Substitutions in a minibinder against a DUF3577 protein

The target is a DUF3577 domain-containing protein from Pseudomonadota, possibly one domain of a longer chain. The site lies between a central helix and a long loop near the C-terminus. No binding was measured, and all structures and outcomes here are computed predictions.

Target sequence: MSESKFYDLHVTGLGYLNRVRLVKPRKGDEFLACSISALRGEWSADGSIKPDYTRFDVRVYGQEAIKAIEMLKPHGDEKRKIMIQFKLGDVYPEVFSYEKDTQYHKKGDTGVMIKGRLLKIAKAWVDGSPVMLPTLASDEEALAAAGGE

Starting binder, 79 residues: NKDDYTLKPIAKKERNGWTYMTMQFNYKDGTYNIDVMARKNEDGELEFGFVASSSSKDVFKAIKAAMKDIKELVEKALQ

Predicted structure:
């Protein structure tokens, strides 16, 4: 009978992918999680304006997003820069306290992490090189044979 | 784009049901690595993706034009 539905609280953007990891909760199945440092603010072609960042910590949701993350993870493990054009859903803020001093925060300081689900990676780059994300080879062959642009 | 190229697999590794291959792609005056991730899905169909060691759009298009040859090498590796 019933199907799962979500409200369409979506965030789309461009950001750096990092901290891909497998999470093993006490109850429930394992899932992939990752962090995204999303670019925010004014863009400049020559890099003279430095972007701001908004960080997300998200669960990877669905087979298409999982395949994309699995392809990208080894490159991140090799310390290569991964940029993605992402779609997130079900986002919410989570408040926490820093457990120890860091470069920018003292123990006991309040932090905020924006949580949610990674629903889709529309495009990706590894060290600026475009990625063809996993797809059926028959679909790609038909495109190449047609000379599609 | 049907420019001449050569394509040679140079590494192979399997992880989590995926096969990861590195192929050497010689095109015009350059040599590039293509990192492929591939598998047979539940219906026996080939799924794959790739990233190249170049940000050039011309090189990326050339790799896509060579996709039939890349697919053949991938299918051999999955046997």
């Amino acid at each position: 009978m019933s199907e799962s539905k979500f409200y369409d609280l979506h965030v789309t953007g461009l950001g750096y992918l990092n901290r891909v990891r497998l999470v093993k909760p006490r109850k429930g199945d394992e899932f992939l999680a990752c962090s995204i440092s999303a670019l925010r603010g004014e863009w400049s072609a020559d890099g003279s304006i430095k972007p701001d960042y908004t960080r997300f910590d998200v669960r990877v949701y669905g087979q298409e997003a999982i395949k994309a993350i699995e392809m990208l993870k080894p490159h991140g493990d090799e310390k290569r820069k991964i940029m993605i054009q992402f779609k997130l859903g079900d986002v919410y803020p989570e408040v926490f306290s820093y457990e120890k001093d860091t470069q920018y925060h003292k123990k006991g300081d309040t932090g905020v992490m924006i949580k949610g689900r990674l629903l889709k990676i529309a495009k990706a780059w590894v060290d600026g090189s475009p990625v063809m994300l996993p797809t059926l080879a028959s679909d790609e062959e038909a495109l190449a044979a047609a000379g599609g642009e | 784009n049907k420019d001449d190229y050569t394509l040679k697999p140079i590494a192979k590794k399997e992880r989590n049901g995926w096969t990861y291959m590195t192929m050497q792609f010689n095109y015009k005056d350059g040599t590039y690595n293509i990192d492929v991730m591939a598998r047979k899905n539940e219906d026996g169909e080939l799924e794959f993706g790739f990233v190249a060691s170049s940000s050039s759009k011309d090189v990326f298009k050339a790799i896509k034009a060579a996709m039939k040859d890349i697919k053949e090498l991938v299918e051999k590796a999955l046997q």

The binder's fourth strand runs along target residues S129 to A137, making backbone hydrogen bonds. Its second and third strands face the target helix bearing K67 to H75, and its own helix meets the target's tail. Substitutions are always in the binder. Each mutant is made from and compared with the parent, the best design so far.

Given E47Y/V51Y/S55F, the mutant is expected to fall far short of the parent in binding the target. E47 forms a salt bridge with target K67, V51 sits against target H75, V126 and V131, and S55 only grazes the target loop. The mutant has no reliable placement, so its contacts are unknown, but lost charge and crowding by aromatic rings are plausible causes.

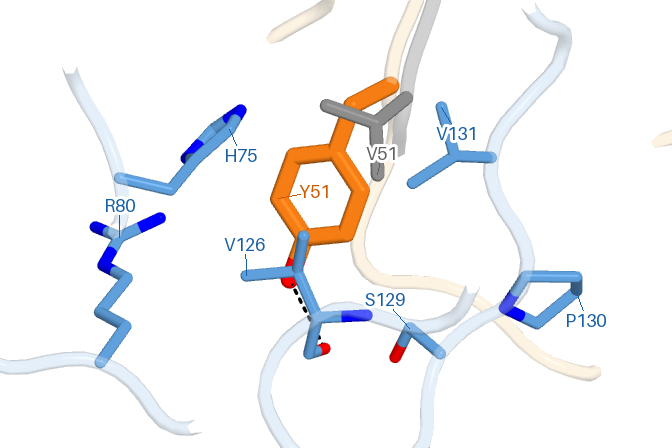
V51Y near target H75, V126 and V131, with the old side chain gray, the new one orange and target residues blue. These views use one predicted model apiece and draw its polar contacts as dashes; the text goes by what most predictions agree on, which may be fewer bonds.

Following M37L/R39K, predicted binding is greatly reduced, and the model settles on no clear complex. M37 lies against target E70 and M71, where branched leucine may fit less well than flexible methionine. R39K keeps a positive charge near target K67, so it probably leaves that repulsion unrelieved.

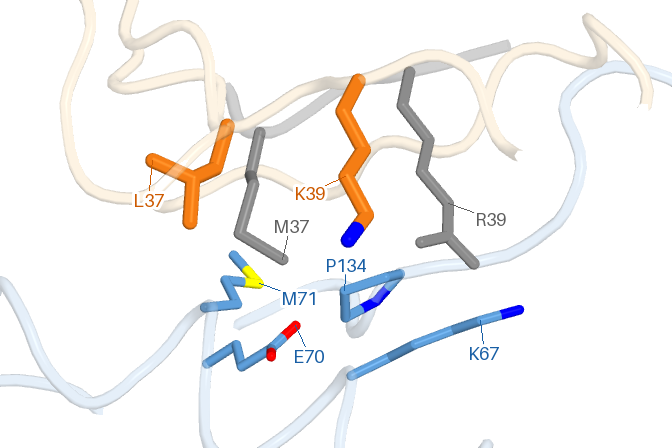
M37L and R39K beside target K67, E70 and M71.

Following G49I/S54Q, the target is predicted to be bound far worse than by the parent. G49 lightly touches target M71 and M132 to P134, and may have little room for a side chain. S54 bonds to target S129 through its backbone, which glutamine could also do. The mutant's placement is too uncertain to test either idea.

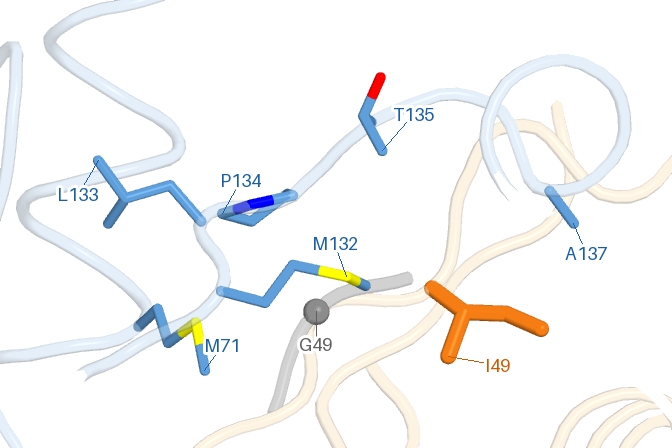
G49I overlaid on the parent's pose, near target M71 and M132 to T135.

With F48W/A52Q/S55V, the mutant is expected to bind much less well than the parent. F48 rests on target M132 and A137 and pairs its backbone with target T135, while the A52 backbone bonds to target S129. No dependable complex emerges. Larger side chains could disturb this pairing, though valine in the binder's loop may contribute.

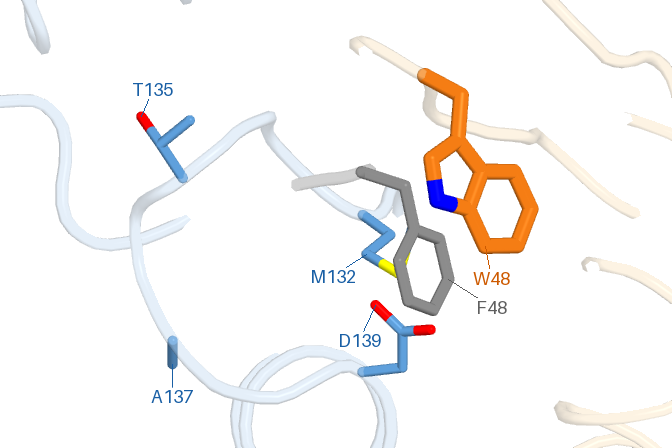
F48W beside target M132, T135 and A137.

After F48N/V51M, predicted binding drops sharply, leaving no trustworthy arrangement. Asparagine replaces the ring on target M132 and A137 with a small polar group, probably sacrificing hydrophobic packing. Methionine is longer than the valine against target V126 and V131, and lacks its strand-favoring branch.

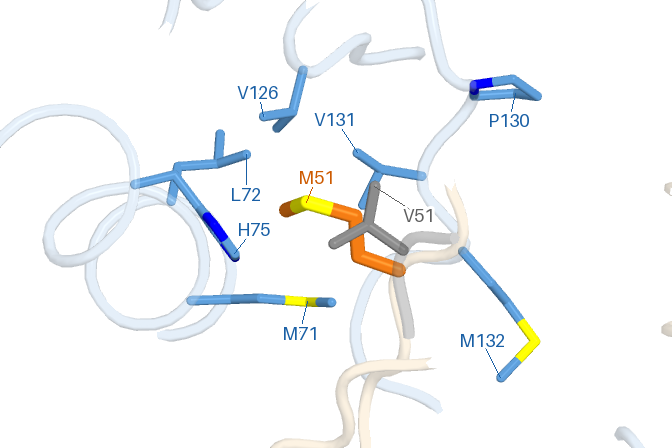
V51M overlaid on the parent's pose, near target H75, V126 and V131.

Following R39W/F50M, the target is expected to be bound far more weakly than by the parent. Tryptophan removes the like charge near target K67 but adds bulk, and methionine replaces the ring lying on target M132. With the mutant's position unresolved, any electrostatic benefit cannot be separated from a packing cost.

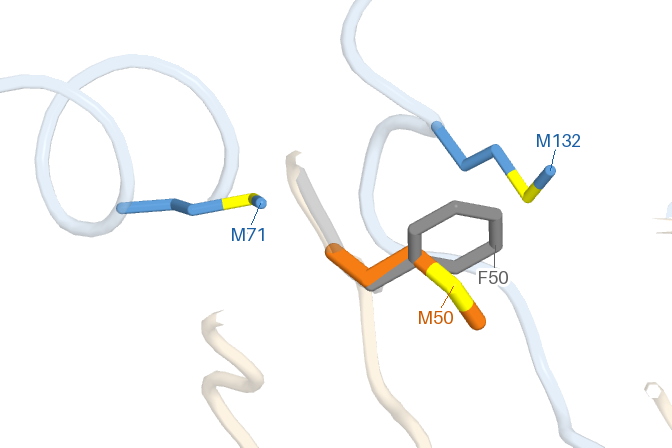
F50M beside target M71 and M132.

Given F48D/K71R, the mutant is expected to trail the parent by a wide margin, with no convincing complex. Aspartate brings a charge to the nonpolar patch of target M132 and A137, where shedding water should be costly. Arginine could in principle keep K71's salt bridge with target E141, making F48D the likelier cause.

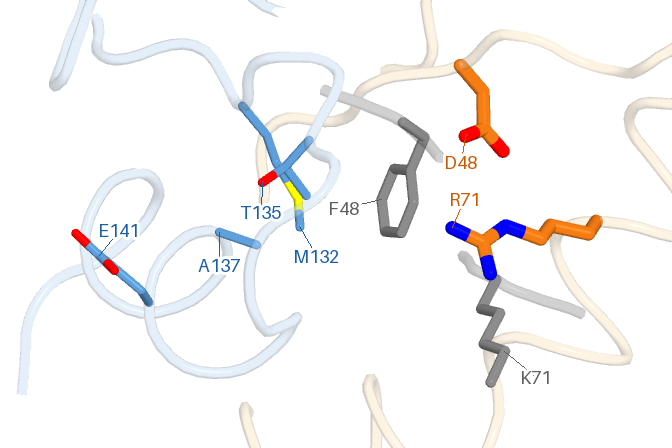
F48D and K71R with target M132, T135, A137 and E141.

Following F50L/V51E, modelled binding is much reduced and the docking is uncertain. Leucine offers target M132 less surface than phenylalanine does. Glutamate puts a charge where valine meets target V126 and V131, so both substitutions may weaken this hydrophobic stretch.

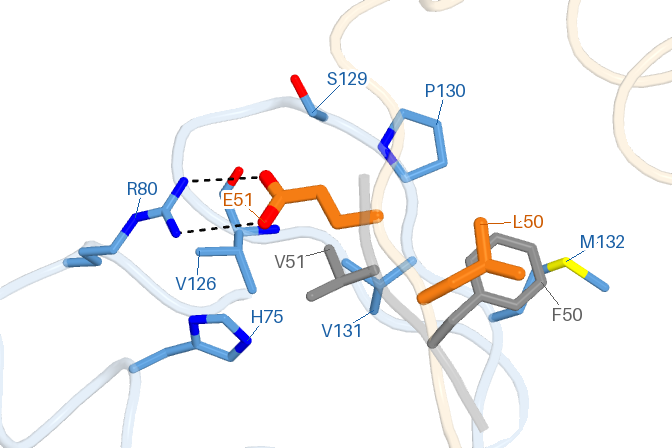
V51E and F50L near target H75, V126, V131 and M132.

After D35M/L46W, the target is predicted to be held far less well than by the parent. D35 touches target H75 and forms a salt bridge with target R80, which methionine cannot do. L46 lies on target A137 and pairs with its backbone, an arrangement that tryptophan may crowd. No firm placement is available to check this.

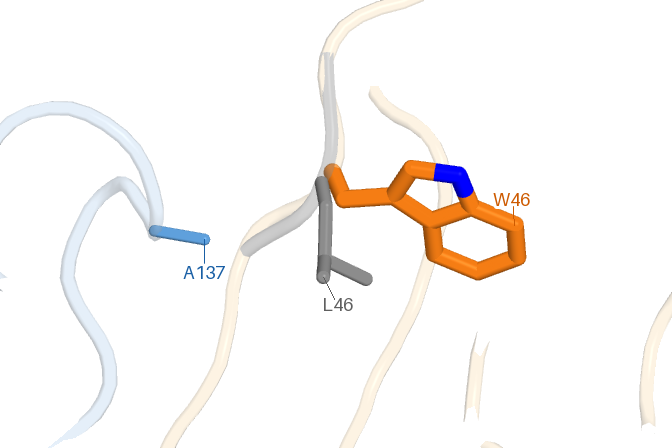
L46W overlaid on the parent's pose, beside target A137.

Given M37Q/S55G/F60L, the mutant is expected to fall well below the parent in binding. Glutamine makes the contact with target E70 and M71 more polar, glycine may loosen the binder's loop, and leucine shrinks the side chain on target P130. The complex is poorly defined, and the three effects cannot be separated.

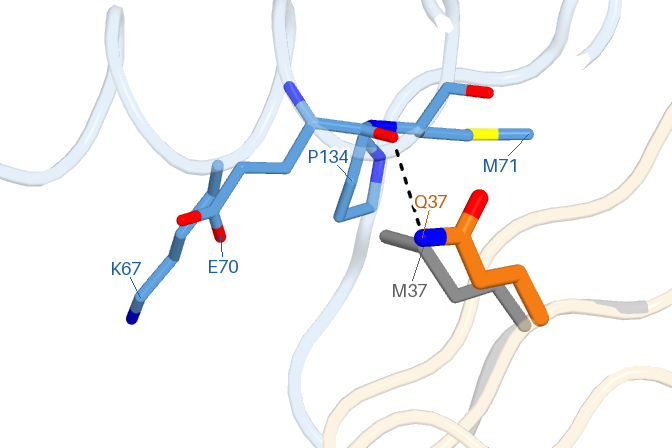
M37Q beside target K67, E70 and M71.

Following D35W/E47R, predicted binding falls steeply, without a credible docking. The binder loses the acids that pair with target R80 and K67. Arginine at 47 would also join binder R39 near target K67, plausibly turning attraction into repulsion.

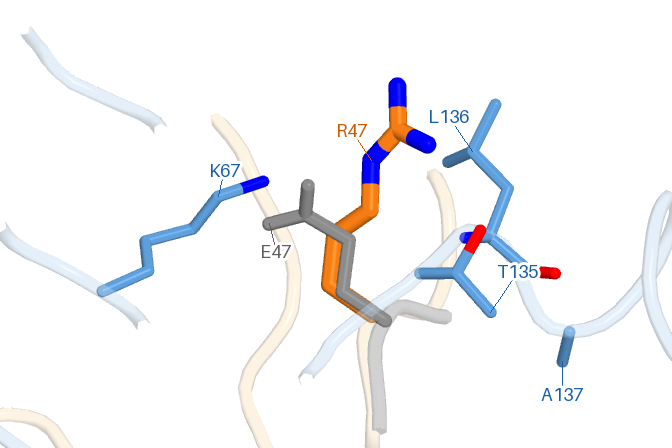
E47R overlaid on the parent's pose, near target K67, T135 and L136.

Following P9A/L46I, the target is predicted to be bound far better than by the parent, and this mutant becomes the new parent. Position 9 has no steady target contact before or after, and I46 keeps leucine's packing and backbone bond with target A137. Elsewhere, W18 gains target P134, F48 gains target L143, and K64 bonds to the backbone of target A146. R15 is no longer close to the like-charged target K73, while K71 loses its salt bridge with target E141.

The contacts at the substituted positions do not explain the gain. Removing a proline from a strand and adding β-branched isoleucine may both steady the binder's sheet, but neither is tested alone.

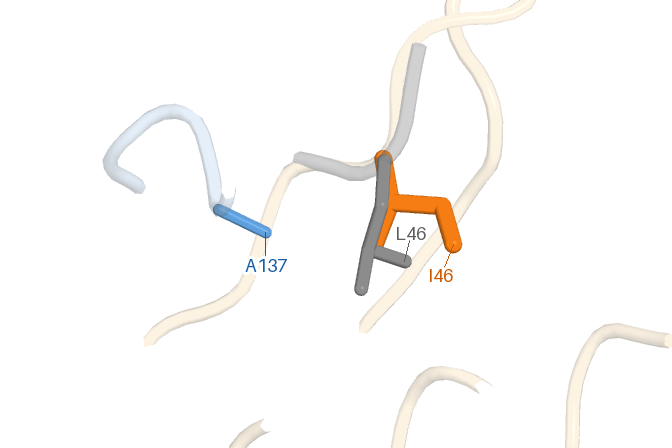
L46I beside target A137.

Given E45L/F50H/K57R, the mutant is expected to fall far short of the new parent and has no clear position on the target. E45 rests on target L136, which leucine might suit, and K57 only brushes target E149. Polar histidine in place of F50 on target M132 seems the likeliest liability.

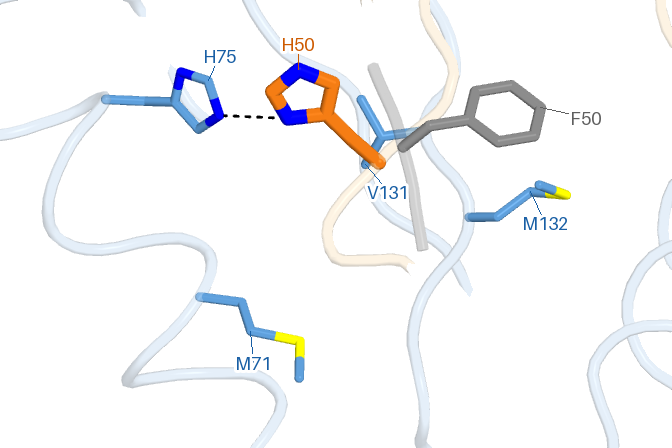
F50H near target M71, H75, V131 and M132.

Following E47F/V51I/K71Y, predicted binding is greatly reduced, with no settled complex. Phenylalanine cannot keep the salt bridge to target K67, and tyrosine may not reproduce K71's hydrogen bond to the backbone of target A137. Isoleucine adds only one carbon against target V126 and V131, and its own effect is unknown.

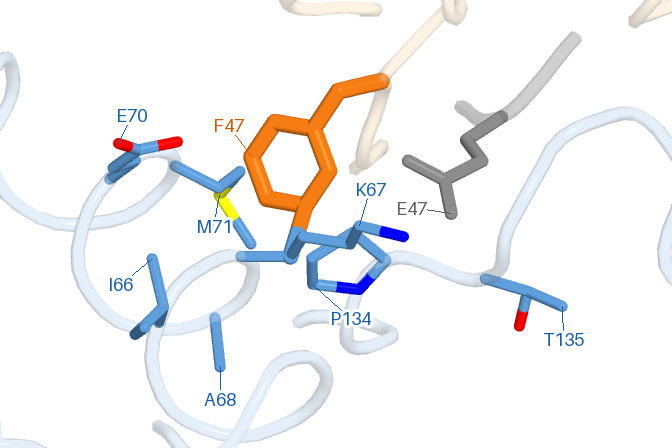
E47F near target K67, M71, P134 and T135.

After G49I/S54Y/S55Q, the target is expected to be bound much worse than by the parent, and the placement is unreliable. Both serines bond to target S129 through their backbones, and S55 now also rests on target G128, so larger residues may distort this loop. G49I appears in a second losing mutant, consistent with limited room near target M71 and P134.

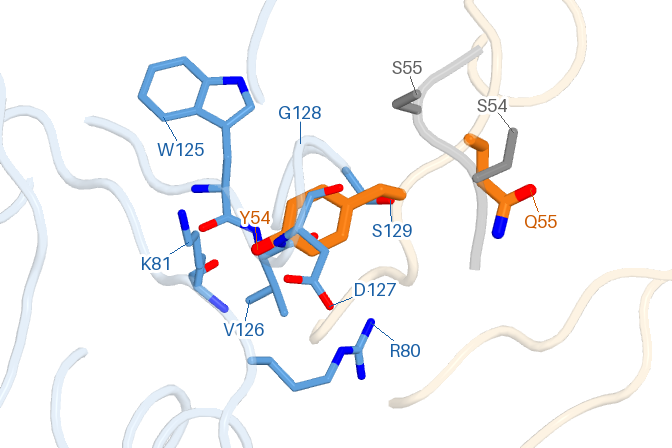
S54Y and S55Q overlaid on the parent's pose, near target V126 to S129.

Given V36I/E45Q/F60L, the mutant is expected to surpass the parent in binding the target, and it is carried forward. Position 36 has no steady target contact either way, Q45 stays on target L136, and L60 keeps target P130 while giving up target G147. Y20 gains a hydrogen bond to the backbone of target E70, E47 regains packing on target T135, and S55 settles against target S129. Binder M67 loses contact with target M132.

Isoleucine may improve the binder's internal packing, and glutamine removes a charge beside a target leucine, but the credit cannot be assigned. F60L is evidently tolerated here, which shifts suspicion for the M37Q/S55G/F60L result toward its other two substitutions.

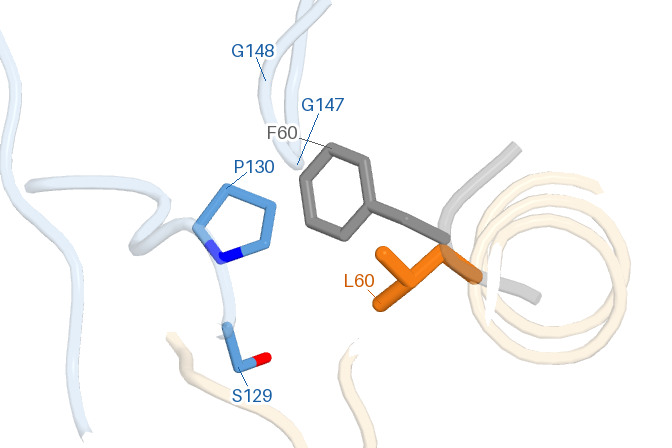
F60L beside target P130 and G147.

Following E47A/K71L, modelled binding is sharply reduced and no dependable complex forms. Alanine gives up the salt bridge with target K67 and probably the packing on target T135 and L136. Leucine's side chain cannot bond to the backbone of target A137. Since alanine is small, crowding is unlikely to explain all the losses involving position 47, whereas the missing acid is common to them.

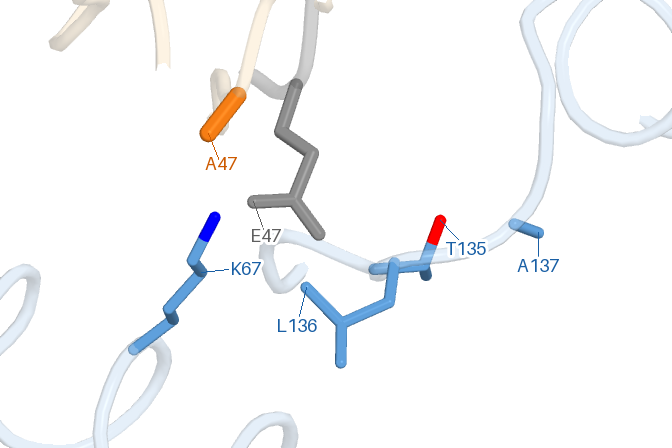
E47A near target K67, T135 and L136.

Following I46Y/F48S/L60H, the target is predicted to be bound far worse than by the parent. Serine removes the ring covering target M132, A137 and L143, tyrosine adds bulk at target A137, and histidine puts a polar group on target P130. The docking is indeterminate, but all three could erode hydrophobic fit.

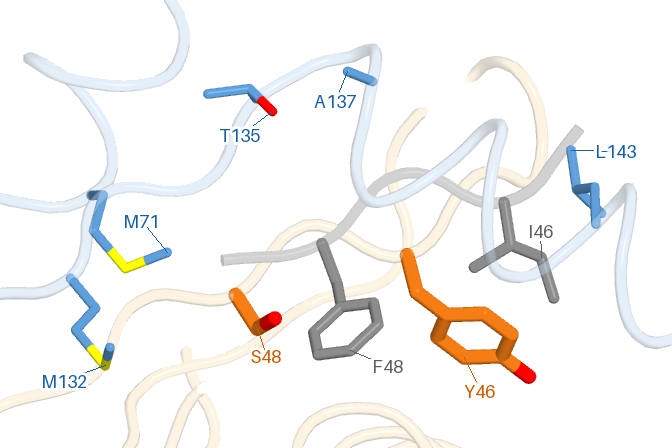
F48S and I46Y near target M132, A137 and L143.

Given W18N/F50L, the mutant is expected to bind far more weakly than the parent, with no reliable placement. W18 lies against target K67 and P134 and hydrogen bonds to target E70, a span that asparagine is probably too short to cover. F50L again takes the ring off target M132.

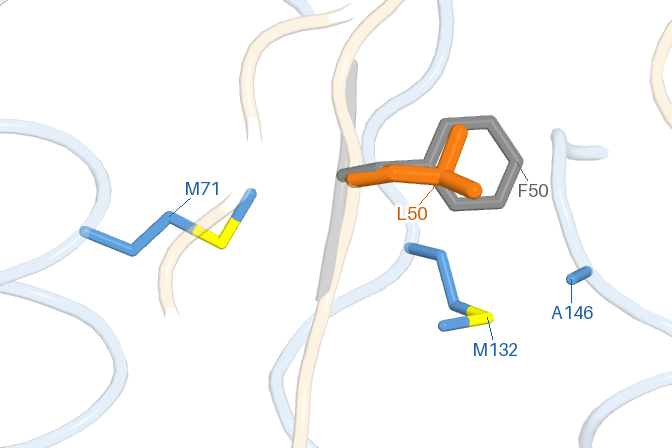
F50L overlaid on the parent's pose, near target M71, M132 and A146.

The best design overall carries P9A/V36I/E45Q/I46 in place of the starting residues, with I46 coming from L46I, together with F60L. It has a confidently modelled interface and is predicted to bind far better than the starting design.

Final binder: NKDDYTLKAIAKKERNGWTYMTMQFNYKDGTYNIDIMARKNEDGQIEFGFVASSSSKDVLKAIKAAMKDIKELVEKALQ

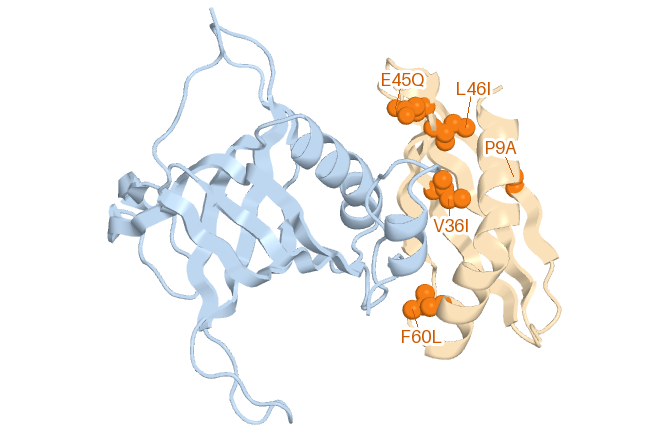
The final complex, with the target pale blue, the binder pale orange and side chains that differ from the start as orange spheres.

The predictions favor a binder strand that pairs with the backbone of target M132, T135 and A137, followed by small residues at 52, 54 and 55 beside target S129. Along that strand they favor isoleucine at 46, phenylalanine at 48 and 50 over target M132, glycine at 49, and valine at 51 against target H75, V126 and V131. Facing the target helix, they retain an acid at 47 for target K67, along with binder W18, Y20, D35 and M37. On the binder's helix, leucine suffices against target P130, and lysines at 64 and 71 reach the backbone of target A146 and A137.

The predictions argue against removing the acid at 47, putting polar or charged groups at 48, 50 or 51, and adding large side chains at 46 or 49. Every mutant combines substitutions, so these preferences remain inferences. Both predicted gains come from leaving the central contacts intact while making modest changes at the edge of the interface and away from it.